# Antibody variants against a Serratia LysR regulator

The target is a LysR family transcriptional regulator from Serratia: MKLKLNAQPRLPSLKALHTFEVAARCASFTEAAEALNVTLGAVSRQIRHLENELGVELFHRKGNAVTLNETGKRLATDVTRALTLLQKASDRVRPDNSKG

The starting antibody Fv, numbered sequentially along each chain, is: VH: EVQLLESGGRLVQPGGSLTLSCAASGFTIHLNSLSWLRQAPGKGLEWVSGISPLDDITYYAASVKGRFTISRDNSKNTLYLQMNSLTADDTAVYYCAKYWVLSPYEYYLNYWGQGTLVTVSS VL: DIQMTQSPSTLSASVGDRVNITCRASQSISNKLAWYQQKPGKAPKFLMYKATKLRTGVPSRFSGSGSGTEFTLTISSLQPDDFATYYCQHSDDYPGTFGQGTKVEIK

The two are predicted to dock like this:
């Protein structure tokens, strides 16, 4: 009898997905870097790492402009929903902290 | 380059209706929180309505709730404000604006359109 | 609701003057405060965030200070381009409310 074990899901790093979600909302990687309090180079490296891991490009890179391509828009929609769910789940287990 | 361009403002009679549009470029409207704000002549800035990313949860100032409807068309990258039962108190320049979100409960209106004038008068 | 109160409502100043504009919040908002500049007939321009941080491209003569409930926008040496109305806005709750504005005009 052959026993087949379920493989673990392959997931990109949470850091790369978070960086991507922020970059997808912003008008530029510079705005994303500022929102994340990291360097522009750090944002670019995380996005490149994510694109390499997934094997697809997520942005159009024409001149200085960086805009989501259609694959990027689909991924950004799903990643934003997933991260929102994680945030809501985390908030439910935190002690109820009203403003200090 | 981010651009927000409002249109549709005009003179209307009290009780009338009007739809404003805000055409956006340089960012994905579907993924962003957006608001309409207004400024009556010689007065300060007042938030009017907002819409959340993705799920399109809508929010309204008490002064417009039930009369105004915010919506967007993601395929056209365009935000709308349907205004009904207009009164003189709704006379203002209306702006659309985009949020820049740094963290939960920390966000700023970093891009604004140039505005469109709505005048409600007999 | 968090109410934002600015003072003064109007300020007359000359080119070269040091100008201070105060914004008070009805409850603590930590450092979650923005400043906007608006010239007549124009949209507001996002100027500062986190009470003290300049948006890229804003001249260094602008500075901000404060935390909690009291905040100040300072223009160290007023220039002709700085005659405008200034608004503060909190970002501690949705929606952020605006102060009523401070008009800086030529003396």
């Amino acid at each position: 009898m052959k026993l087949k074990l379920n493989a673990q899901p392959r997931l990109p790093s949470l850091k790369a997905l978070h960086t991507f979600e922020v970059a997808a909302r912003c008008a530029s990687f510079t705005e994303a870097a500022e929102a994340l309090n990291v360097t522009l180079g750090a944002v670019s490296r995380q996005i490149r790492h994510l694109e390499n891991e997934l094997g697809v490009e997520l942005f159009h890179r024409k001149g200085n402009a960086v805009t989501l391509n259609e694959t990027g828009k689909r991924l950004a929609t799903d990643v934003t929903r997933a991260l929102t769910l994680l945030q809501k789940a985390s908030d439910r287990v935190r002690p109820d902290n009203s403003k200090g | 380059e981010v651009q927000l361009l409002e249109s549709g403002g005009r003179l209307v009679q009290p009780g009338g209706s009007l739809t404003l549009s805000c055409a956006a470029s340089g960012f994905t409207i579907h993924l962003n929180s957006l608001s309409w704000l207004r400024q009556a002549p010689g007065k300060g800035l007042e938030w009017v309505s907002g819409i959340s990313p993705l799920d399109d949860i809508t929010y309204y100032a008490a002064s417009v709730k039930g009369r105004f409807t915010i919506s967007r068309d993601n395929s056209k990258n365009t935000l709308y404000l349907q205004m009904n039962s207009l009164t003189a108190d709704d006379t203002a320049v209306y702006y659309c604006a985009k949020y820049w979100v740094l963290s939960p409960y920390e966000y700023y209106l970093n891009y604004w359109g140039q505005g469109t004038l709505v005048t409600v008068s007999s | 609701d968090i109410q934002m109160t600015q003072s003064p409502s109007t300020l007359s100043a000359s080119v070269g003057d040091r100008v201070n504009i105060t914004c008070r919040a009805s409850q603590s908002i930590s450092n979650k405060l923005a400043w906007y500049q608006q010239k007549p007939g124009k949209a507001p321009k996002f100027l500062m965030y986190k009470a003290t941080k300049l948006r890229t491209g804003v001249p260094s003569r602008f500075s901000g200070s404060g935390s909690g409930t009291e905040f100040t926008l300072t223009i160290s040496s007023l220039q002709p381009d700085d005659f405008a109305t200034y608004y503060c806005q909190h970002s501690d709750d949705y929606p952020g409310t605006f102060g009523q504005g401070t008009k800086v005009e030529i003396k």

All structures and binding effects here come from computation, not measurement.

## Around CDR-H2 and the tip of CDR-H3

Is heavy P53R/V101L predicted to damage binding?

Result: It isn't; binding is stable. Heavy Pro53 has no steady contact, whereas Arg53 forms a salt bridge with target Glu21 but sits near the like-charged target Arg25, so attraction and repulsion may cancel. Heavy Leu101 packs on Arg25, which Val101 only grazes. The starting sequence remains the working design.

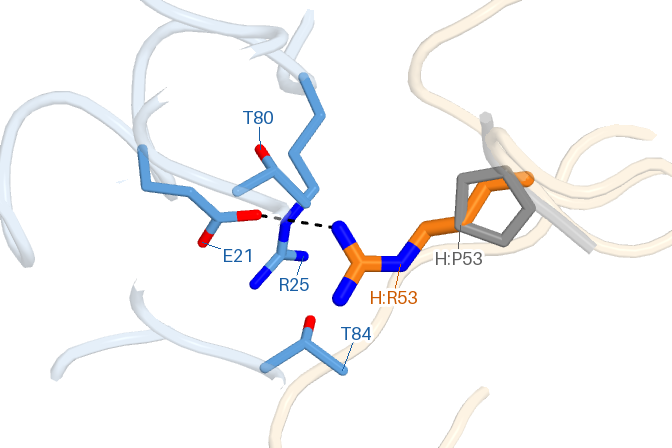
Heavy P53R beside target Glu21 and Arg25, with the old side chain gray, the new one orange and target residues blue. Only one of the repeated predictions is pictured each time, with dashes for its possible hydrogen bonds; the text goes by what most predictions agree on, which may be fewer bonds.

Would heavy P53R with light K53R bind less well than the working design?

Result: No, about as well, by prediction. Heavy Arg53 meets the same mixed charges, and light Arg53 merely brushes target Asn37. Neither mutation is kept.

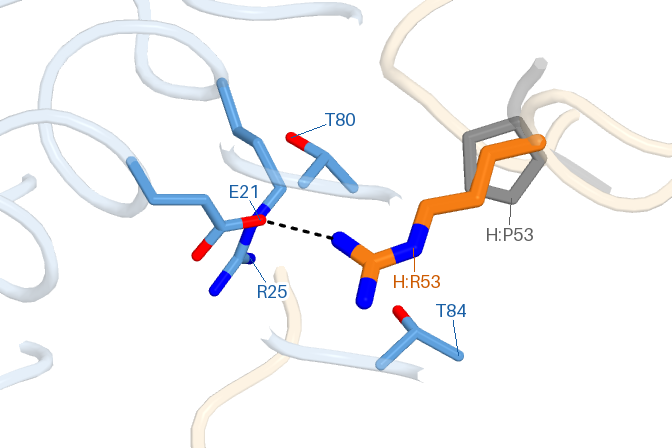
Heavy P53R with target Glu21, Arg25, Thr80 and Thr84.

After heavy P104R with light S91G, does the antibody bind more or less avidly?

Result: More avidly, the prediction suggests. Heavy Pro104 hardly reaches target Gln87, while the long, positive Arg104 forms a salt bridge with target Asp91. Light position 91 has no steady contact either way, making the arginine the likelier contributor. Both mutations enter the working design.

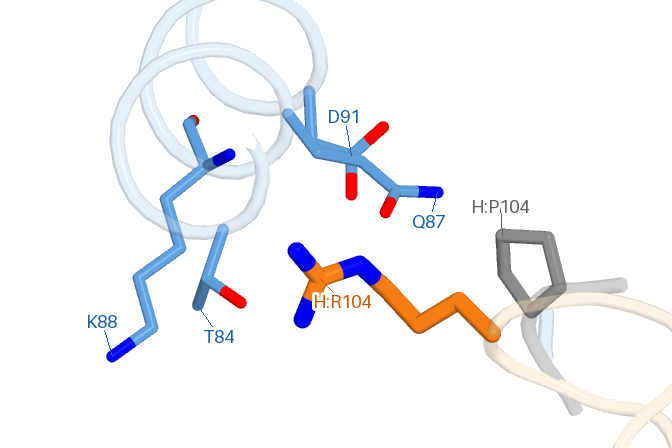
Heavy P104R with target Thr84, Gln87, Lys88 and Asp91.

## CDR-H1 and the neighbouring loops

Does heavy H30F with light G96L compromise recognition?

Result: No, predicted recognition improves. Heavy His30 hydrogen-bonds to target Thr77; Phe30 instead lies against target Lys73, whose long hydrocarbon stem can suit an aromatic ring. Heavy Leu31 and Val101 also gain contact with target Arg25. Light Leu96 stays off the target, though an indirect effect is possible. Both are carried forward.

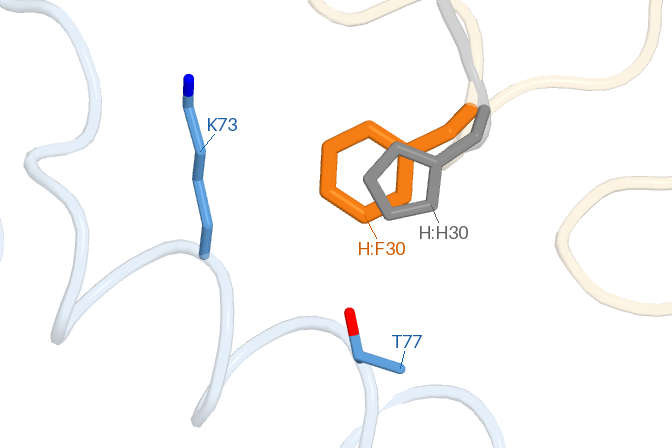
Heavy H30F with target Lys73 and Thr77.

Is heavy G26W/L31W expected to damage binding?

Result: It is; binding suffers badly. Heavy Gly26 skims target Ala27, and Leu31 nestles against target Ala24, Arg25 and Ala76. The tryptophans may be too bulky, but the variant cannot be placed reliably, so that is conjecture. It is discarded.

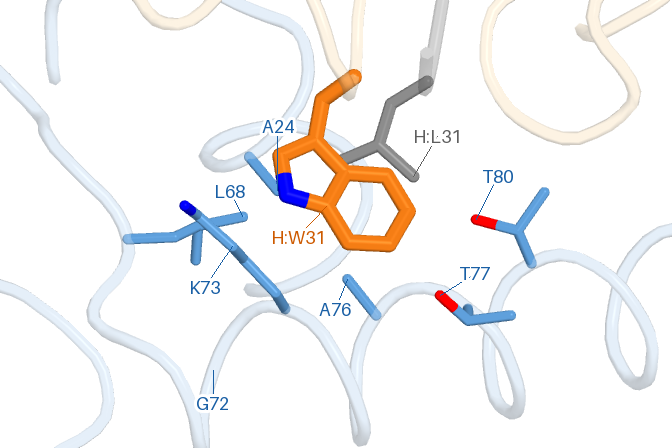
Heavy L31W with target residues including Ala24, Leu68 and Ala76.

Would heavy G26S/N32D bind less well than the working design?

Result: Yes, less well in the model. Heavy Asn32 packs on target Arg25 and hydrogen-bonds to its backbone. Asp32 substitutes a salt bridge but lacks the amide hydrogen donor, perhaps a poor trade. Heavy Ser26 makes no lasting contact, and heavy Phe30 leaves target Lys73. The pair is dropped.

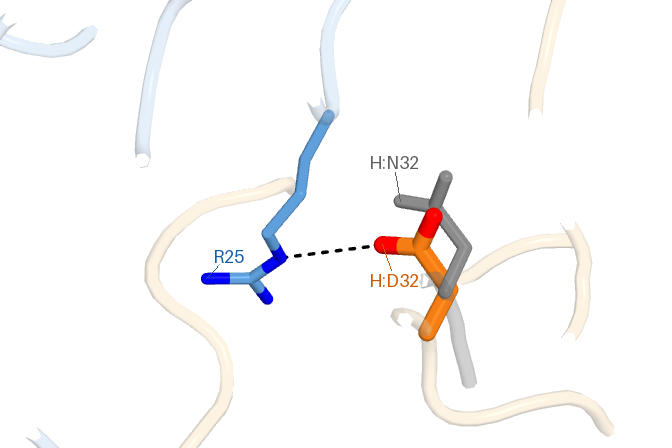
Heavy N32D with target Arg25.

After heavy V101I/R104G, is binding more or less avid?

Result: Less avid, the computation indicates. Heavy Ile101 retains valine's packing on target Val22, Arg25 and Cys26 but loses the backbone hydrogen bond to Arg25. Heavy Arg104, which in the working design pairs with target Glu21 and rests on Thr84, gives way to a glycine that can do neither. Either loss could matter, and neither mutation stays.

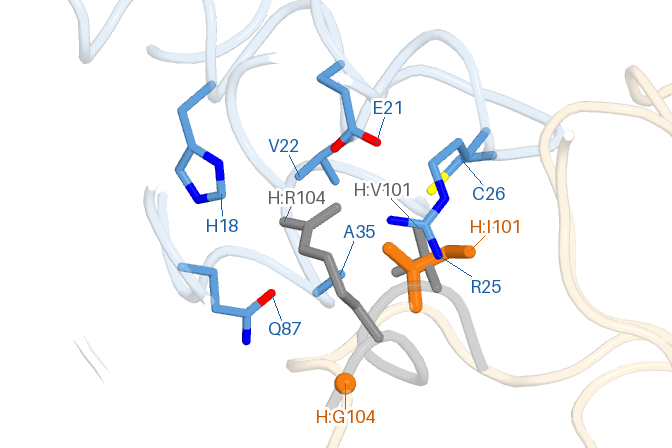
Heavy V101I/R104G with target residues including Glu21, Val22, Arg25 and Gln87.

Does heavy F30V/N32H compromise recognition?

Result: Yes, predicted recognition is severely compromised. Heavy His32 preserves asparagine's contacts with target Arg25, but the shorter Val30 loses target Lys73, and heavy Leu31 slips off target Ala24. The loop seems less well seated, though either mutation could be responsible. The working design stands.

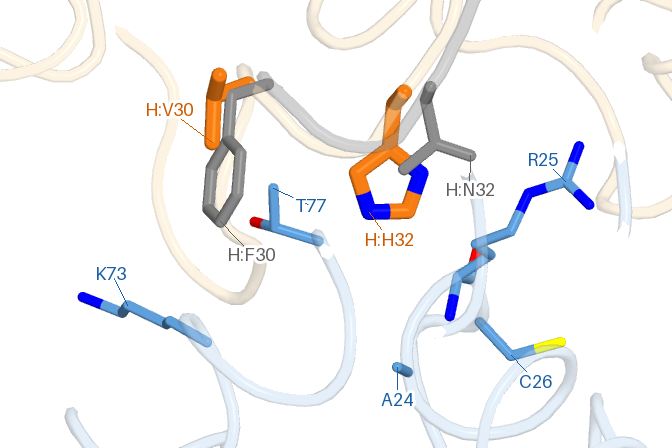
Heavy F30V/N32H with target Ala24, Arg25, Cys26, Lys73 and Thr77.

Is heavy N32Y/W100Y predicted to damage binding?

Result: It is, and heavily. Heavy Asn32 normally holds target Arg25, while the broad ring of Trp100 covers target Glu31, Glu34 and Ala35. No trustworthy arrangement emerges for the variant, so contacts cannot tell us which tyrosine is at fault. Both are set aside.

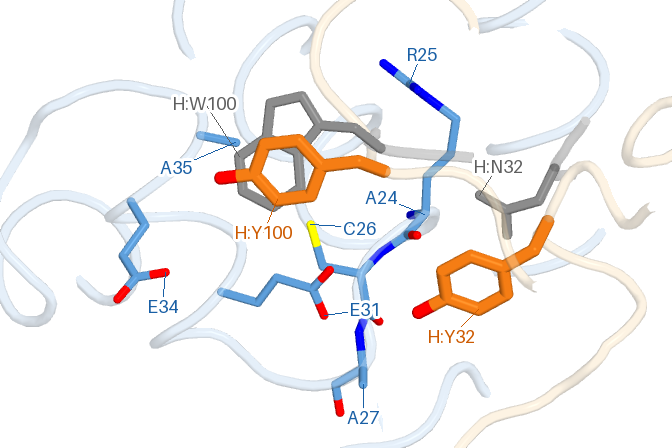
Heavy N32Y/W100Y with target residues including Arg25, Glu31, Glu34 and Ala35.

## CDR-H2 and the edges of the heavy-chain site

Would heavy D55E/Y99D bind less well than the working design?

Result: No, it is predicted to bind better. Heavy Asp55 has no steady partner, but Glu55, one carbon longer, reaches target Arg81 for a salt bridge. Heavy position 99 stays off the target, yet its neighbour Lys98 now pairs with target Glu31. These charge pairs may outweigh some lost contact with target Arg25. Both mutations are adopted.

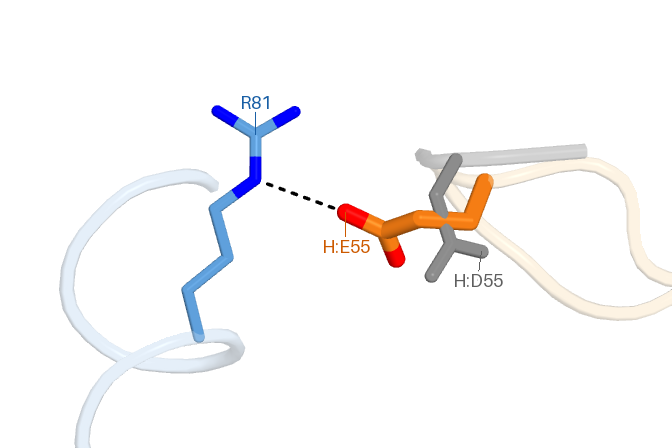
Heavy D55E with target Arg81.

After heavy P53R/V101L on this background, is binding more or less avid?

Result: Far less avid, according to the model. Heavy Arg53 again pairs with target Glu21 and now presses against Arg25, while heavy Leu101 keeps valine's backbone bond. The salt bridge from heavy Lys98 to target Glu31 disappears. This pair was neutral earlier, but heavy Arg104 now also occupies the Glu21 area, so positive charges may be crowding. It is not kept.

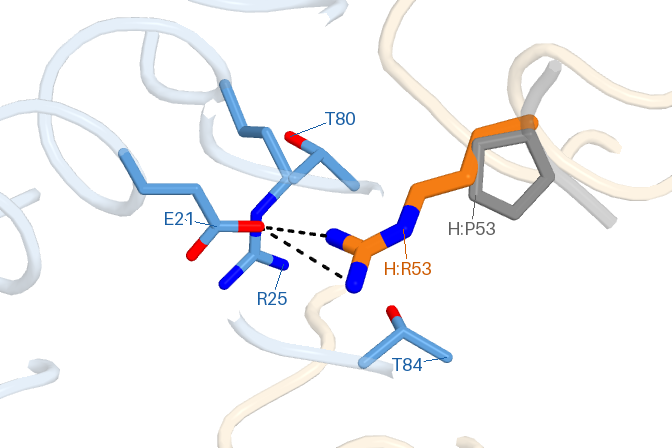
Heavy P53R with target Glu21, Arg25, Thr80 and Thr84.

Does heavy I29F/I57S compromise recognition?

Result: No, computed recognition improves. Neither position steadily touches the target before or after, and heavy Trp100 even loses a hydrogen bond to target Glu31. The contacts do not explain the gain. Both mutations join the working design.

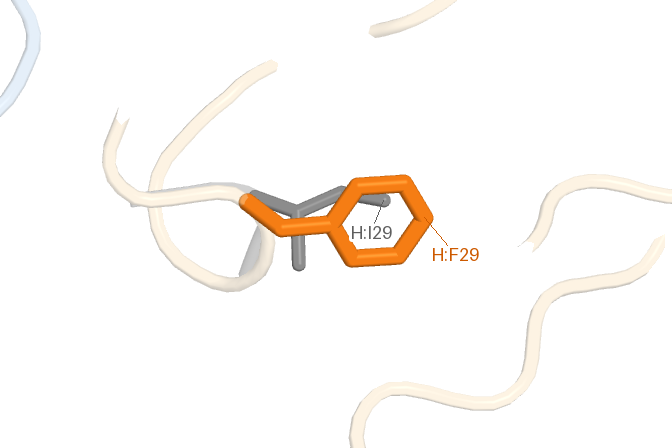
Heavy I29F, with no target residue near enough to draw.

## CDR-H1, CDR-H3 and the light chain

Is heavy L31S/Y105F expected to damage binding?

Result: It is; binding suffers greatly. Heavy Ser31 exchanges leucine's packing on target Ala24 and Ala76 for a hydrogen bond to the Ala24 backbone. Heavy Tyr105 lies on target Gln87 and hydrogen-bonds to Asp91; Phe105, lacking the hydroxyl, loses both. Light Arg55 also parts from target Glu34. Blame cannot be divided, and the variant is discarded.

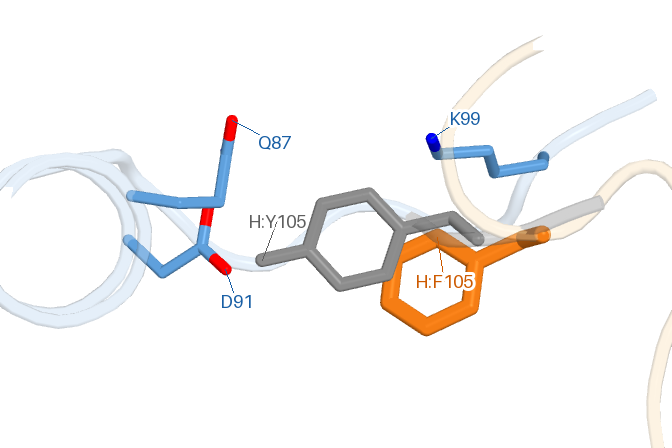
Heavy Y105F with target Gln87, Asp91 and Lys99.

Would heavy F30H/R104S bind less well than the working design?

Result: Yes, much less well, by prediction. Heavy His30 trades packing on target Lys73 for its original bond to Thr77. Heavy Ser104 loses arginine's salt bridge to target Glu21 and its packing along Leu83, Thr84 and Gln87, presumably for lack of reach. Neither is retained.

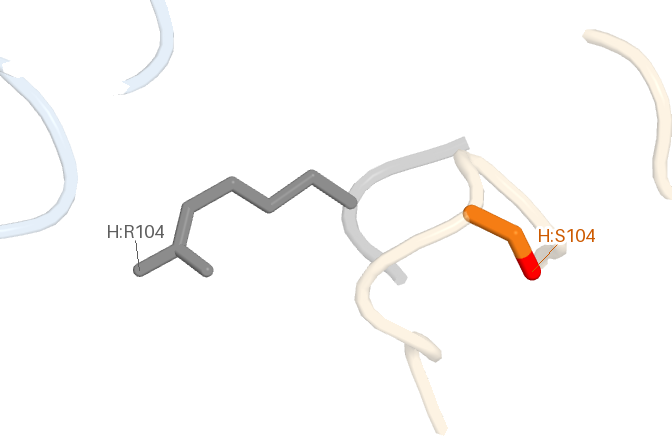
Heavy R104S, with the old binder laid onto the new pose and no target residue near enough to draw.

After heavy R104Y with light K53R, is binding more or less avid?

Result: Apparently neither; predicted binding looks unchanged. Heavy Tyr104 hydrogen-bonds to target Glu21 and packs on His18, Leu83 and Gln87, without arginine's like charge near Arg25. Light Arg53 rests on target Asn37, which lysine scarcely meets. Size and polar contact may thus matter more than charge at heavy 104. The working design is unaltered.

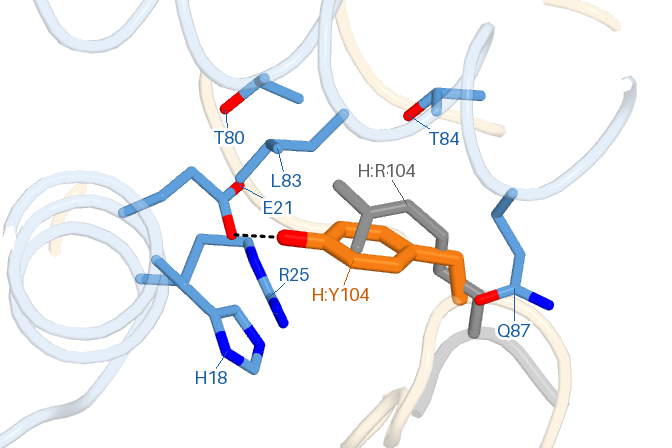
Heavy R104Y with target residues including His18, Glu21, Leu83 and Gln87.

Does heavy L31F with light Y49L compromise recognition?

Result: Yes, modelled recognition drops sharply. Heavy Phe31 spreads beyond target Ala24 and Ala76 onto Glu21, Arg25 and Thr80, but heavy Thr28 loses its bond to Ala24 and heavy Lys98 its bridge to target Glu31. Light Leu49 gives up tyrosine's packing on target Glu34. The larger ring may displace its neighbours, or the tyrosine may be missed. Both mutations are dropped.

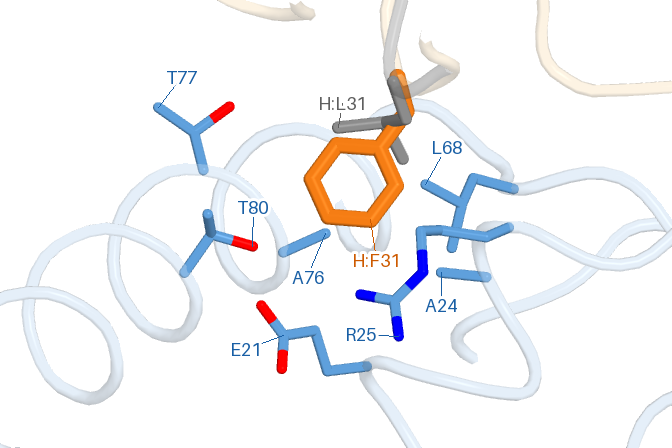
Heavy L31F with target residues including Glu21, Ala24, Arg25, Ala76 and Thr80.

Is heavy L102V/Y105N predicted to damage binding?

Result: It isn't; binding holds steady. Heavy Val102 loses leucine's contact with target Ala35, and Asn105 loses tyrosine's with target Gln87 and Asp91. Light Arg55 replaces heavy Lys98 as the salt-bridge partner of target Glu31, and heavy Val101 packs on target Arg25, perhaps compensating. Tyr105 appears dispensable here, which casts suspicion on heavy L31S in the earlier variant. The pair is not adopted.

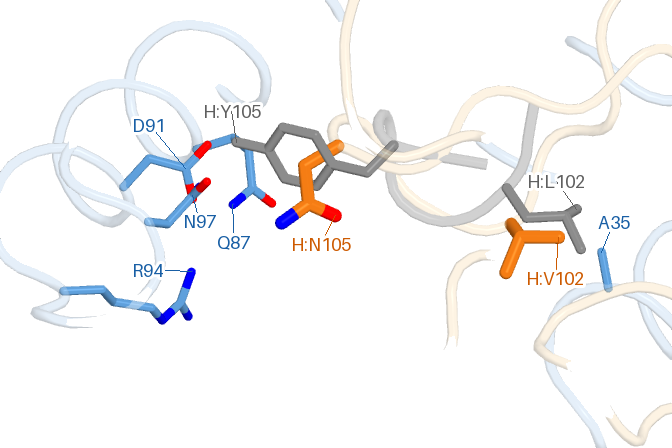
Heavy L102V/Y105N with target residues including Ala35, Gln87 and Asp91.

## The interface as a whole

The best design carries heavy I29F/H30F/D55E/I57S/Y99D/P104R and light S91G/G96L. It is predicted to bind far better than the start, with a confidently modelled interface: VH: EVQLLESGGRLVQPGGSLTLSCAASGFTFFLNSLSWLRQAPGKGLEWVSGISPLEDSTYYAASVKGRFTISRDNSKNTLYLQMNSLTADDTAVYYCAKDWVLSRYEYYLNYWGQGTLVTVSS VL: DIQMTQSPSTLSASVGDRVNITCRASQSISNKLAWYQQKPGKAPKFLMYKATKLRTGVPSRFSGSGSGTEFTLTISSLQPDDFATYYCQHGDDYPLTFGQGTKVEIK

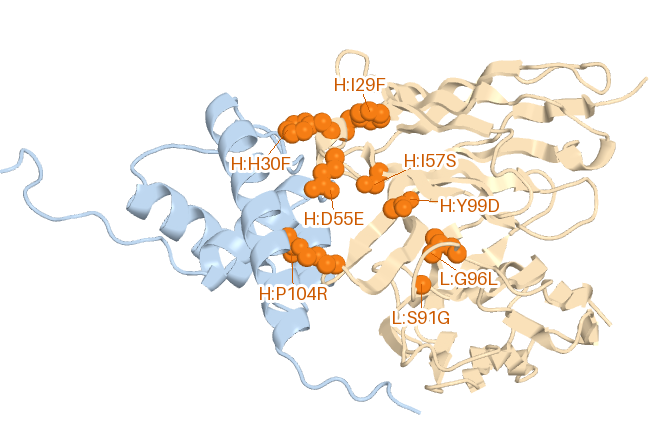
The final complex, with the target pale blue, the binder pale orange and side chains that differ from the start as orange spheres.

Because mutations came in pairs, preferences at single positions remain inferences. In CDR-H1, the predictions favor phenylalanine at heavy 30 against target Lys73, a medium-sized hydrophobic leucine at 31 against target Ala24 and Ala76, and asparagine's small amide at 32 for the target Arg25 backbone. At heavy 104 they favor a large side chain with a polar end, arginine or tyrosine, spanning target Glu21, Leu83 and Gln87.

The acidic patch at target Glu31 and Glu34 appears to suit aromatic cover from heavy Trp100 and light Tyr49, alongside positive partners such as heavy Lys98 and light Arg55. Heavy Glu55 arrived with a predicted gain, though its bridge to target Arg81 is absent from the final model. Heavy 102 and 105 look more forgiving.

The predictions argue against shrinking heavy 104, replacing heavy Leu31 or Asn32, and adding arginine at heavy 53 near target Arg25 once Arg104 is present.